The surface this antibody Fv covers is mostly beta strand, with an acidic turn in the middle and the target's N-terminus off to one side. The target is a DUF3601 domain-containing protein from Bacillales, possibly just one domain of it. Every structure and binding effect here comes from a prediction model, and nothing has been measured.

Target sequence: MHEQVVNRQPITHIEQKIGAIEKHTEQYKTDMMLYRDRIDIDGDSYPIAEVFDISYRYKENEVGFLYLHTSHGVRSYYITENPESFISSFREVEQK

Starting Fv: VH: EVQLVESGGGLVQPGGSLRLSCAASGFTISDYYIHWVRKAPGKGLEWVARINPDSGSTRYADSVKGRFTISADTSKNTAYLQMNSLRAEDTAVYYCSRTDFYQGNIIDYWGQGTLVTVSS VL: DIQMTQSPSSLSASVGDRVTITCRASQDIDNYLAWYQEKPGKAPKLLIYSASTLQSGVPSRFSGSRSGTDFTLTISSLQPEDFATYYCQQTLQAPMTFGQGTKVEIK

Predicted structure:
Amino acid sequence: MHEQVVNRQPITHIEQKIGAIEKHTEQYKTDMMLYRDRIDIDGDSYPIAEVFDISYRYKENEVGFLYLHTSHGVRSYYITENPESFISSFREVEQK
Amino acid sequence: EVQLVESGGGLVQPGGSLRLSCAASGFTISDYYIHWVRKAPGKGLEWVARINPDSGSTRYADSVKGRFTISADTSKNTAYLQMNSLRAEDTAVYYCSRTDFYQGNIIDYWGQGTLVTVSS
Amino acid sequence: DIQMTQSPSSLSASVGDRVTITCRASQDIDNYLAWYQEKPGKAPKLLIYSASTLQSGVPSRFSGSRSGTDFTLTISSLQPEDFATYYCQQTLQAPMTFGQGTKVEIK
């Protein structure tokens, strides 16, 4: 029933919303889960064909950023762990 | 046997509050996403909210943000929907449902629903 | 947000008829689409997921297909128990979005 997870990257998702009175920033912690055909983020799926690239800015002991480049725009996440293993796995899955 | 049993629906005046419960059995809710989906009279299905009971992460439909709060108590294997500032358009049957962490947003089980009526 | 446009809103058909219900996504959702059946007084029930995969216990007269962003639910030979409302739902991302529903009435 469950597909095998290829790799995972701990993230904090940042989302800005415009309400009737004020802007809000929503944050939540989750794992970015890599499968052979998709990336899942807290239940939302991004098929590999729609993910063009993953880029990042990270230094050890600092909060970094990871950028998921999709056909529908760039999604940004905070990271506190080095994403290089995750990105290497993504490039292997992308090659099929 | 997987079951989801909603309770707490009833009649309430506009501006009032209700708390819905979703008691789960046959599975551990911290292994699944729990959703509320509603169906207003004469209308279709509308997703309301999602919680990951393990992490506490929540998502809401724009129509209920700031008014509804989804929560879970894993020790009781139960999810909740706190509904505040209720409006007539919130009148609906409210379904509790679940989705697998590994299958996206596919709802494999639904509860039987609990009716919420918001009326003067 | 991903919008799902379902048609028709309702239809009447006879037992034995072939019934087709369509759903169009506002953007590419790959095969991330489910179909649900809702009978009066009962909870919705999953029929098809991944656009074309039948859920366990669903009769083989139900089938699903995809062409780009257009998805089709087909009932090959309508039975009396198929009187229901059918919904599509994109399963890709929150907010979960459903088609407006198709009510199937059997004459």

Numbering runs sequentially along each chain rather than by an antibody scheme, and binder residues are labelled heavy or light. At the start, heavy CDR-H1 and CDR-H2 meet the target's D42, G43 and D44, CDR-H3 reaches toward its N-terminus, and light CDR-L3 lies along its D44 to P47 stretch. Each step modifies the best design so far, the incumbent, and is judged against it.

Step 1 combines heavy D100Y and light L92A. The aspartate hydrogen bonds to target H2, while the leucine packs against target S45 and P47 and pairs its backbone with S45. The model estimates that the pair diminishes binding, so the starting design stays. The variant has no reliable docked position. Lost packing or a lost hydrogen bond could each be responsible.

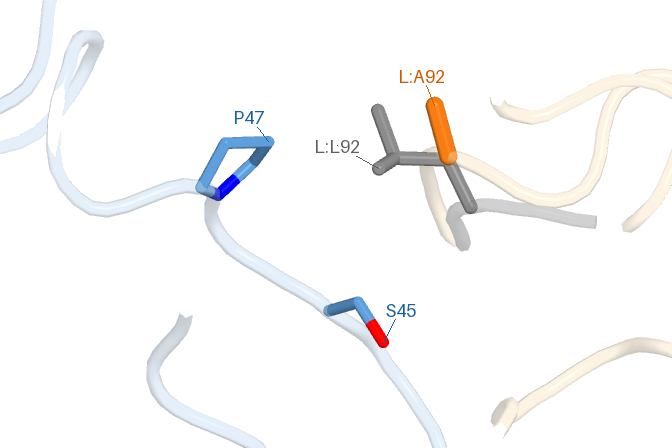
Light L92A overlaid on the incumbent's pose near target S45 and P47, with the old side chain gray, the new one orange and target residues blue. Dashes in these pictures mark polar contacts in a single prediction; a bond that most other predictions lack is treated as absent in the text.

Step 2 is light L92R alone, replacing that same leucine against target S45 and P47. The predicted effect on binding is strongly negative, and it is dropped. The model cannot place this variant with confidence. A long, charged side chain is probably a poor substitute for a compact hydrophobic one against a proline ring.

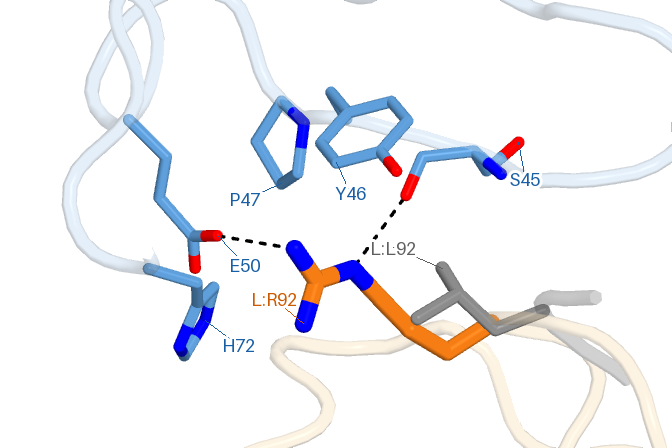
Light L92R with target S45, Y46, P47, E50 and H72.

Step 3 moves next door with light Q93R. The glutamine rests on target D44 and Y46 and hydrogen bonds to the S45 backbone. With Q93R, the binder is predicted to grip better, and this becomes the incumbent. Arginine keeps those contacts and adds a salt bridge to target E50, so extra reach and positive charge are the likely benefit. Elsewhere, the heavy T58 backbone gains a hydrogen bond to target K17.

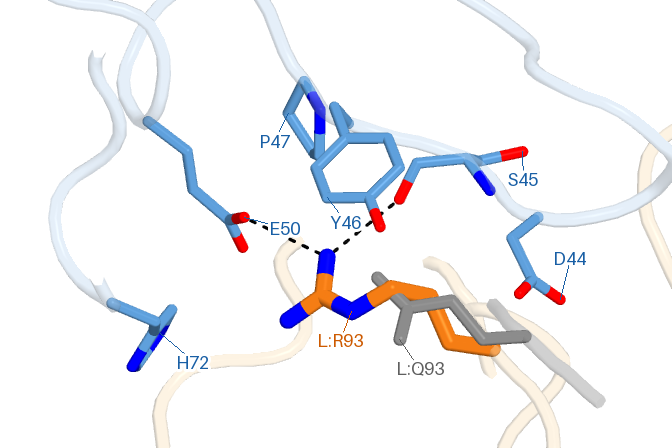
Light Q93R among target D44, S45, Y46, P47, E50 and H72.

Step 4 pairs heavy G56N with heavy D100G. In the incumbent, the glycine only grazes target Y28 and the aspartate only grazes target H2. What follows for binding is a large predicted impairment, and neither is kept. No dependable pose emerges, and such faint contacts don't explain the loss. Removing a glycine from one loop or adding one to another may alter loop shape.

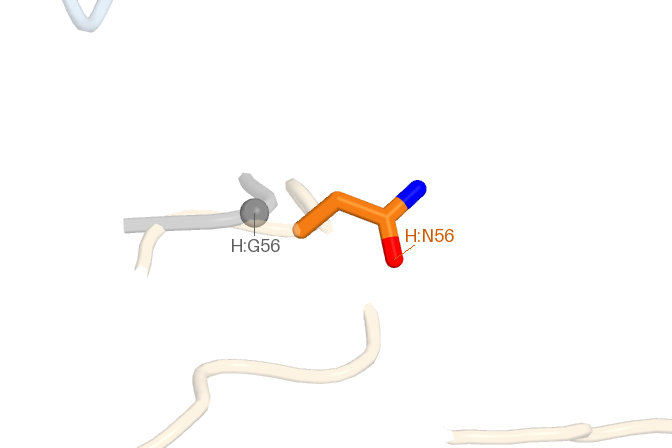
Heavy G56N overlaid on the incumbent's pose, with no target residue near enough to draw.

Step 5 tries light L92V, again in place of the leucine on target S45 and P47. The variant behaves in the model as a badly compromised binder and is discarded. Its placement is uncertain. Since both valine and arginine fail, the site seems to need leucine's shape as well as its hydrophobicity. Valine is shorter and branches right beside the backbone that pairs with target S45.

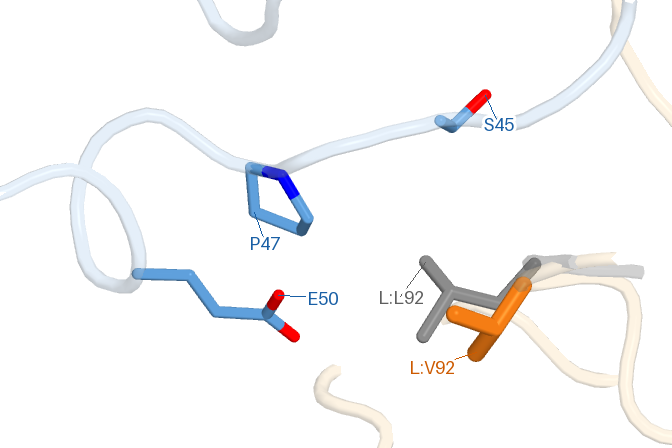
Light L92V overlaid on the incumbent's pose, with target S45, P47 and E50.

Step 6 is heavy S55Y, at a CDR-H2 serine that hardly reaches target K29 and D42. Predicted engagement of the target intensifies, and the variant takes over as incumbent. The tyrosine packs against target Y28 and T30, although the heavy T58 hydrogen bond to target K17 disappears. A larger side chain apparently reaches surface that serine leaves unused.

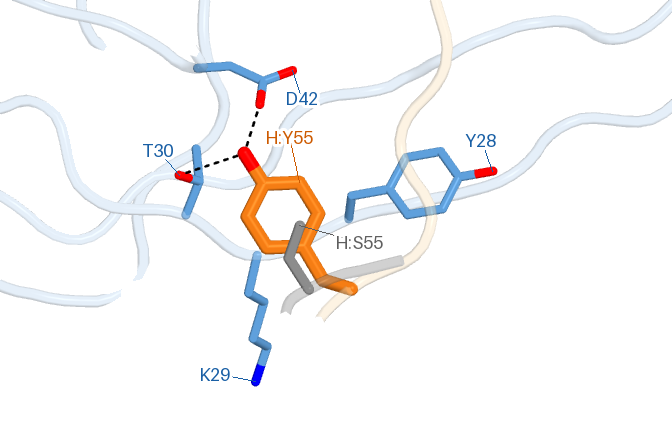
Heavy S55Y beside target Y28, K29, T30 and D42.

Step 7 brings heavy Q103R together with light A94S. The glutamine brushes target H2, and the alanine's backbone hydrogen bonds to target D44. The model estimates a sharp fall in binding, so the incumbent stands. The arginine finds no lasting partner, while the serine keeps the backbone bond and adds its own to D44. Meanwhile, heavy R50 loses its salt bridge to target D44 and heavy S57 its hydrogen bond to target D42. The serine may be disturbing that network, but the pairing prevents assigning blame.

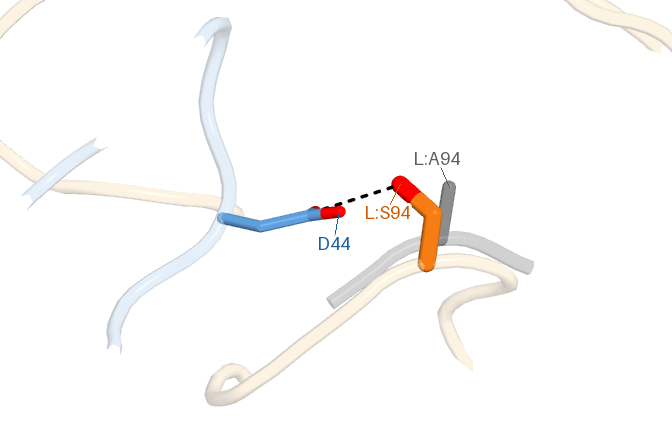
Light A94S next to target D44.

Step 8 is heavy R59E, reversing the charge of a CDR-H2 arginine that forms a salt bridge with target D44. The computed effect on binding is heavily negative, and the arginine stays. The model settles on no clear binding mode. The natural reading is that an attraction has become a repulsion beside the acidic turn.

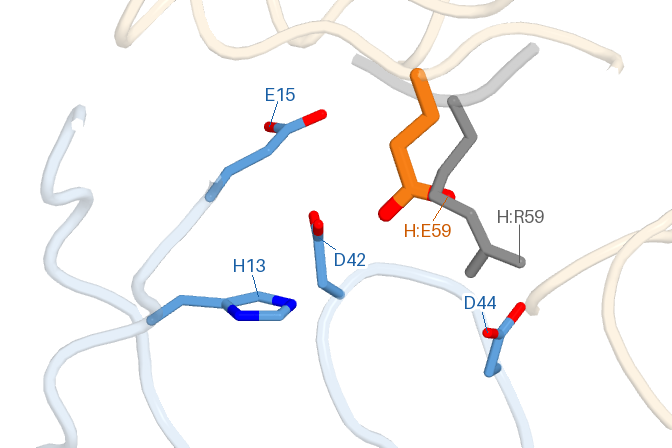
Heavy R59E overlaid on the incumbent's pose, with target H13, E15, D42 and D44.

Step 9 combines light Y32F and light R93P. The tyrosine lies against target R38, S45 and P47, and the arginine contacts target D44 through Y46 as well as E50. With these, the binder is expected to grip far worse, and both are rejected. There is no trustworthy pose. Proline cannot supply the salt bridge and constrains the backbone, which makes it a plausible culprit, but the missing tyrosine hydroxyl is not tested separately.

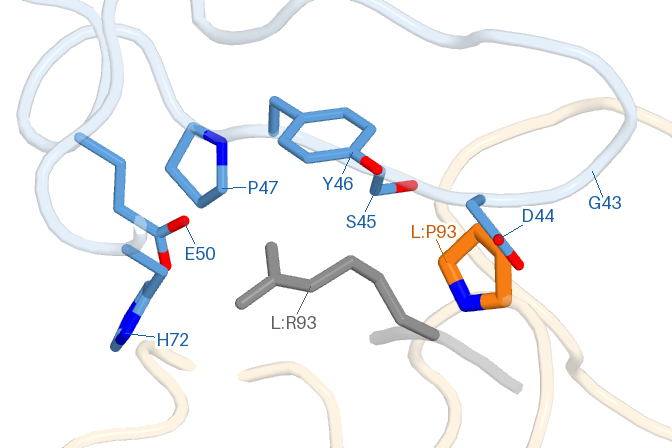
Light R93P overlaid on the incumbent's pose, with target G43 through P47, E50 and H72.

Step 10 is heavy S57Y. This serine sits against target Y28 and hydrogen bonds to target D42. The predicted consequence is severe impairment, so serine is retained. The variant does not dock convincingly. Unlike heavy position 55, this one is already in close contact, so a ring probably crowds the site while sacrificing the hydrogen bond.

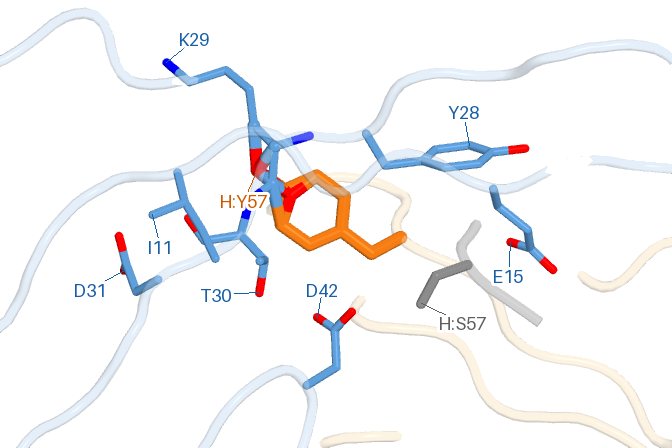
Heavy S57Y with target I11, E15, Y28, K29, T30, D31 and D42.

Step 11 introduces heavy G56P at a glycine that now has no consistent contact with the target. The variant is modelled as a much poorer binder and goes no further. Proline makes no lasting contact either, so contacts don't account for the result. CDR-H2 may need a backbone conformation that glycine adopts easily, which would also fit the G56N result in step 4.

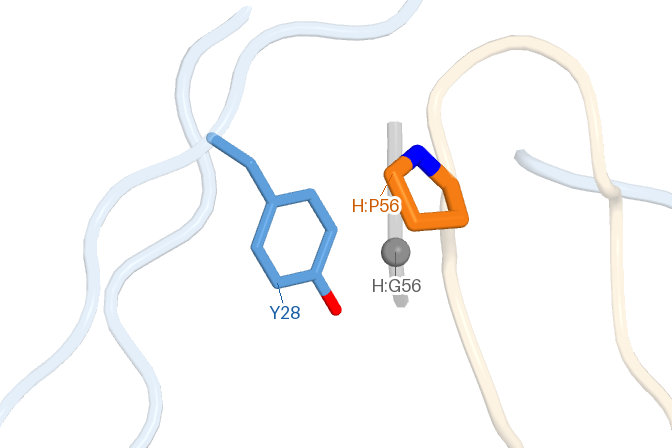
Heavy G56P near target Y28.

Step 12 changes neighbours with light L92Y and light R93E. The leucine covers target S45 and P47, and the arginine runs past target D44 and Y46 to E50. Predicted engagement wanes drastically, leaving the incumbent in place. The model has no firm placement for it. Extra bulk at light 92 and negative charge at light 93 are both plausible causes.

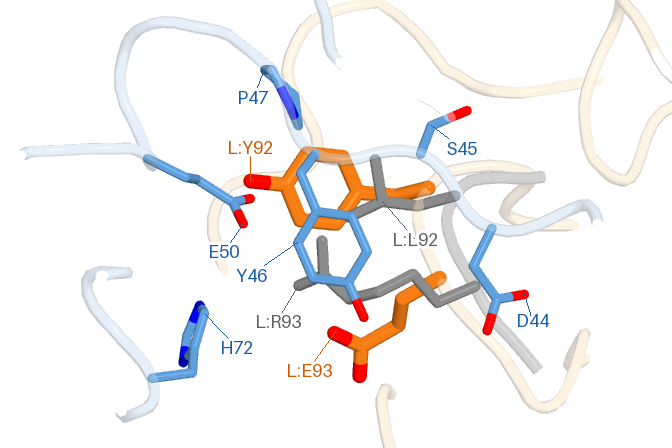
Light L92Y and R93E overlaid on the incumbent's pose, with target D44 through P47, E50 and H72.

Step 13 is heavy Y55R, replacing the tyrosine that packs on target Y28 and T30. The model estimates that binding is about unchanged, and tyrosine stays. The arginine trades that packing for a salt bridge to target D31, and heavy R50 gains packing on target G43. This position seems able to earn its keep through either aromatic contact or charge pairing.

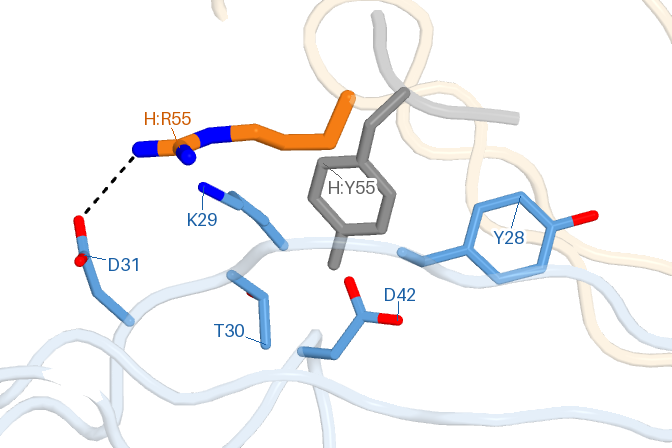
Heavy Y55R with target Y28, K29, T30, D31 and D42.

Step 14 tests light R93E by itself, at the arginine paired with target E50. Its predicted effect on binding is strongly negative, and it is not adopted. No confident complex forms in the model. A glutamate between target D44 and E50 would likely be repelled. This substitution alone could account for step 12, which therefore says little about light L92Y.

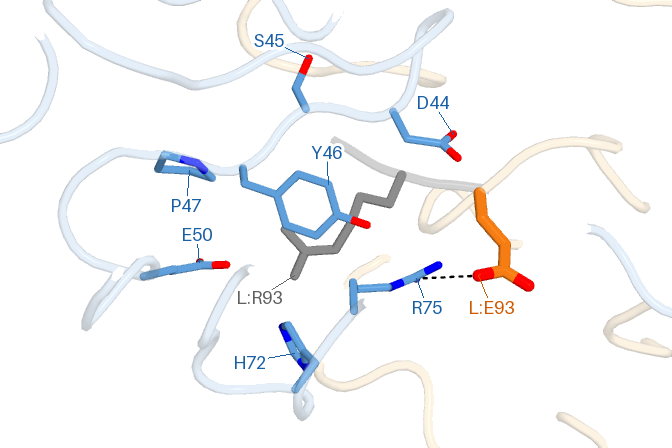
Light R93E with target D44 through P47, E50, H72 and R75.

Step 15 pairs heavy Y33L with heavy Y55W. The first tyrosine packs on target D42 and G43 and hydrogen bonds to the G43 backbone, while the second lies on target Y28 and T30. With both replaced, the binder is predicted to grip much worse, so the tyrosines remain. The pose is unresolved. Leucine cannot make that side-chain hydrogen bond and tryptophan may fit poorly, but their effects are not separable.

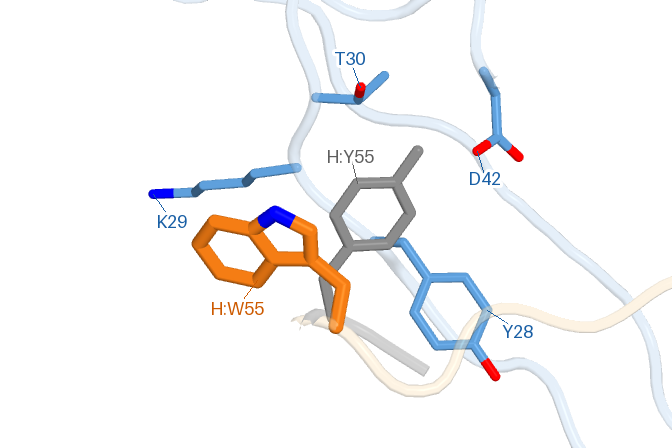
Heavy Y55W overlaid on the incumbent's pose, with target Y28, K29, T30 and D42.

Step 16 changes CDR-H3 with heavy Y102H and heavy Q103R. The tyrosine packs against target E3 and Y35 and bonds through its backbone to target R38, while the glutamine just skims target H2. What follows is a predicted enhancement of binding, giving a new incumbent. Histidine keeps the E3 and R38 contacts and hydrogen bonds to Y35, and arginine packs on E3 and forms a salt bridge with it. Heavy R50 also gains packing on target G43, and light Y32 on target M1. Better polar pairing is a likely explanation, but credit belongs to the pair, since the same arginine finds no partner in step 7.

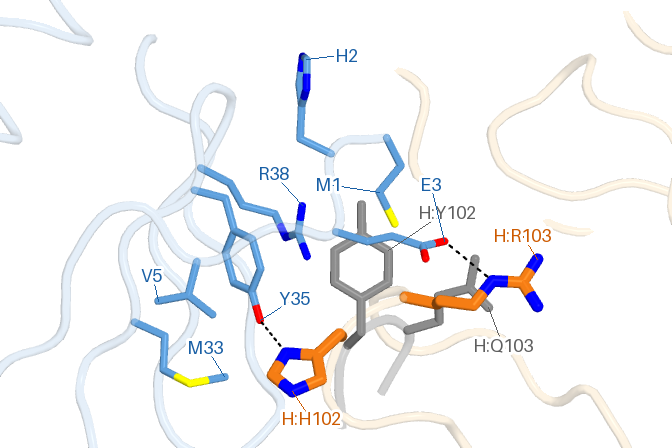
Heavy Y102H and Q103R with target M1, H2, E3, V5, M33, Y35 and R38.

Step 17 applies light R93E to this new incumbent, where the arginine still contacts target D44, S45, Y46 and E50. The variant behaves as a severely compromised binder in the model, so arginine is kept. Glutamate retains only the packing on D44, losing the Y46 contact, the S45 hydrogen bond and the E50 salt bridge. Heavy H102 gains packing on target Y35, while heavy R50 loses it on target G43. Charge mismatch again looks the likeliest cause.

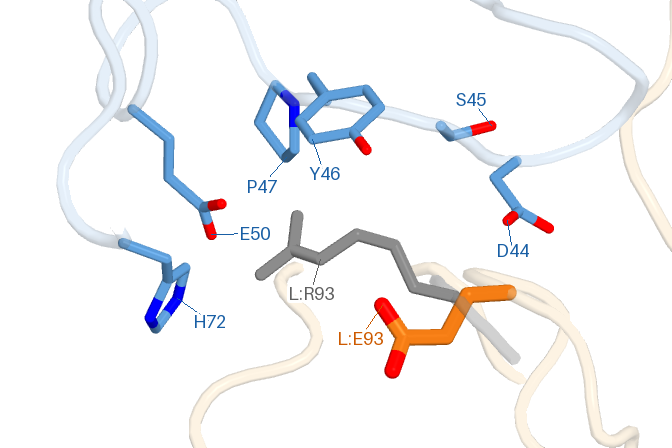
Light R93E among target D44, S45, Y46, P47, E50 and H72.

The best design overall is the one from step 16, carrying light Q93R and heavy S55Y, Y102H and Q103R. It is predicted to bind far better than the start, with moderate confidence in the modelled interface.

Final Fv: VH: EVQLVESGGGLVQPGGSLRLSCAASGFTISDYYIHWVRKAPGKGLEWVARINPDYGSTRYADSVKGRFTISADTSKNTAYLQMNSLRAEDTAVYYCSRTDFHRGNIIDYWGQGTLVTVSS VL: DIQMTQSPSSLSASVGDRVTITCRASQDIDNYLAWYQEKPGKAPKLLIYSASTLQSGVPSRFSGSRSGTDFTLTISSLQPEDFATYYCQQTLRAPMTFGQGTKVEIK

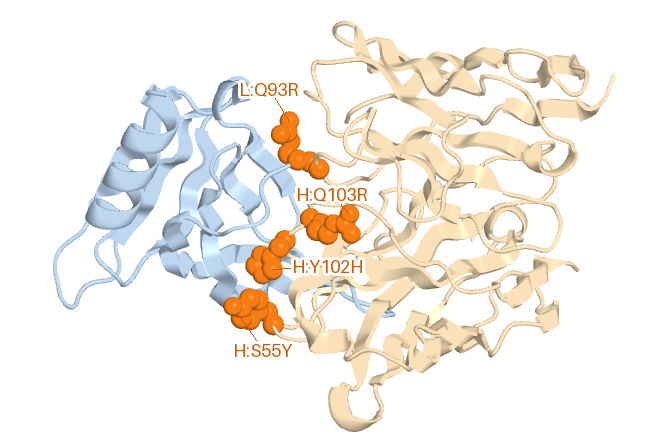
The whole final complex, with the target pale blue, the binder pale orange and side chains that differ from the start as orange spheres.

For this target, the predictions favor positive charge and hydrogen bond donors around the acidic D42 to D44 turn. Heavy R50 and R59 pair with target D44, the light A94 backbone bonds to it too, and heavy Y33 and N105 bond to the target G43 backbone. A small polar side chain at heavy 57 serves target D42. Along the adjoining strand, the model prefers leucine at light 92 against target S45 and P47, with light Y32 alongside, and arginine at light 93 reaching target E50.

At the edges, heavy 55 does best with a side chain long enough to find a partner, either tyrosine on target T30 or arginine at target D31. Heavy H102 and R103 together suit target Y35 and E3. The predictions argue against acidic residues at heavy 59 or light 93, valine or arginine at light 92, a bulky ring at heavy 57, and giving up the glycine at heavy 56.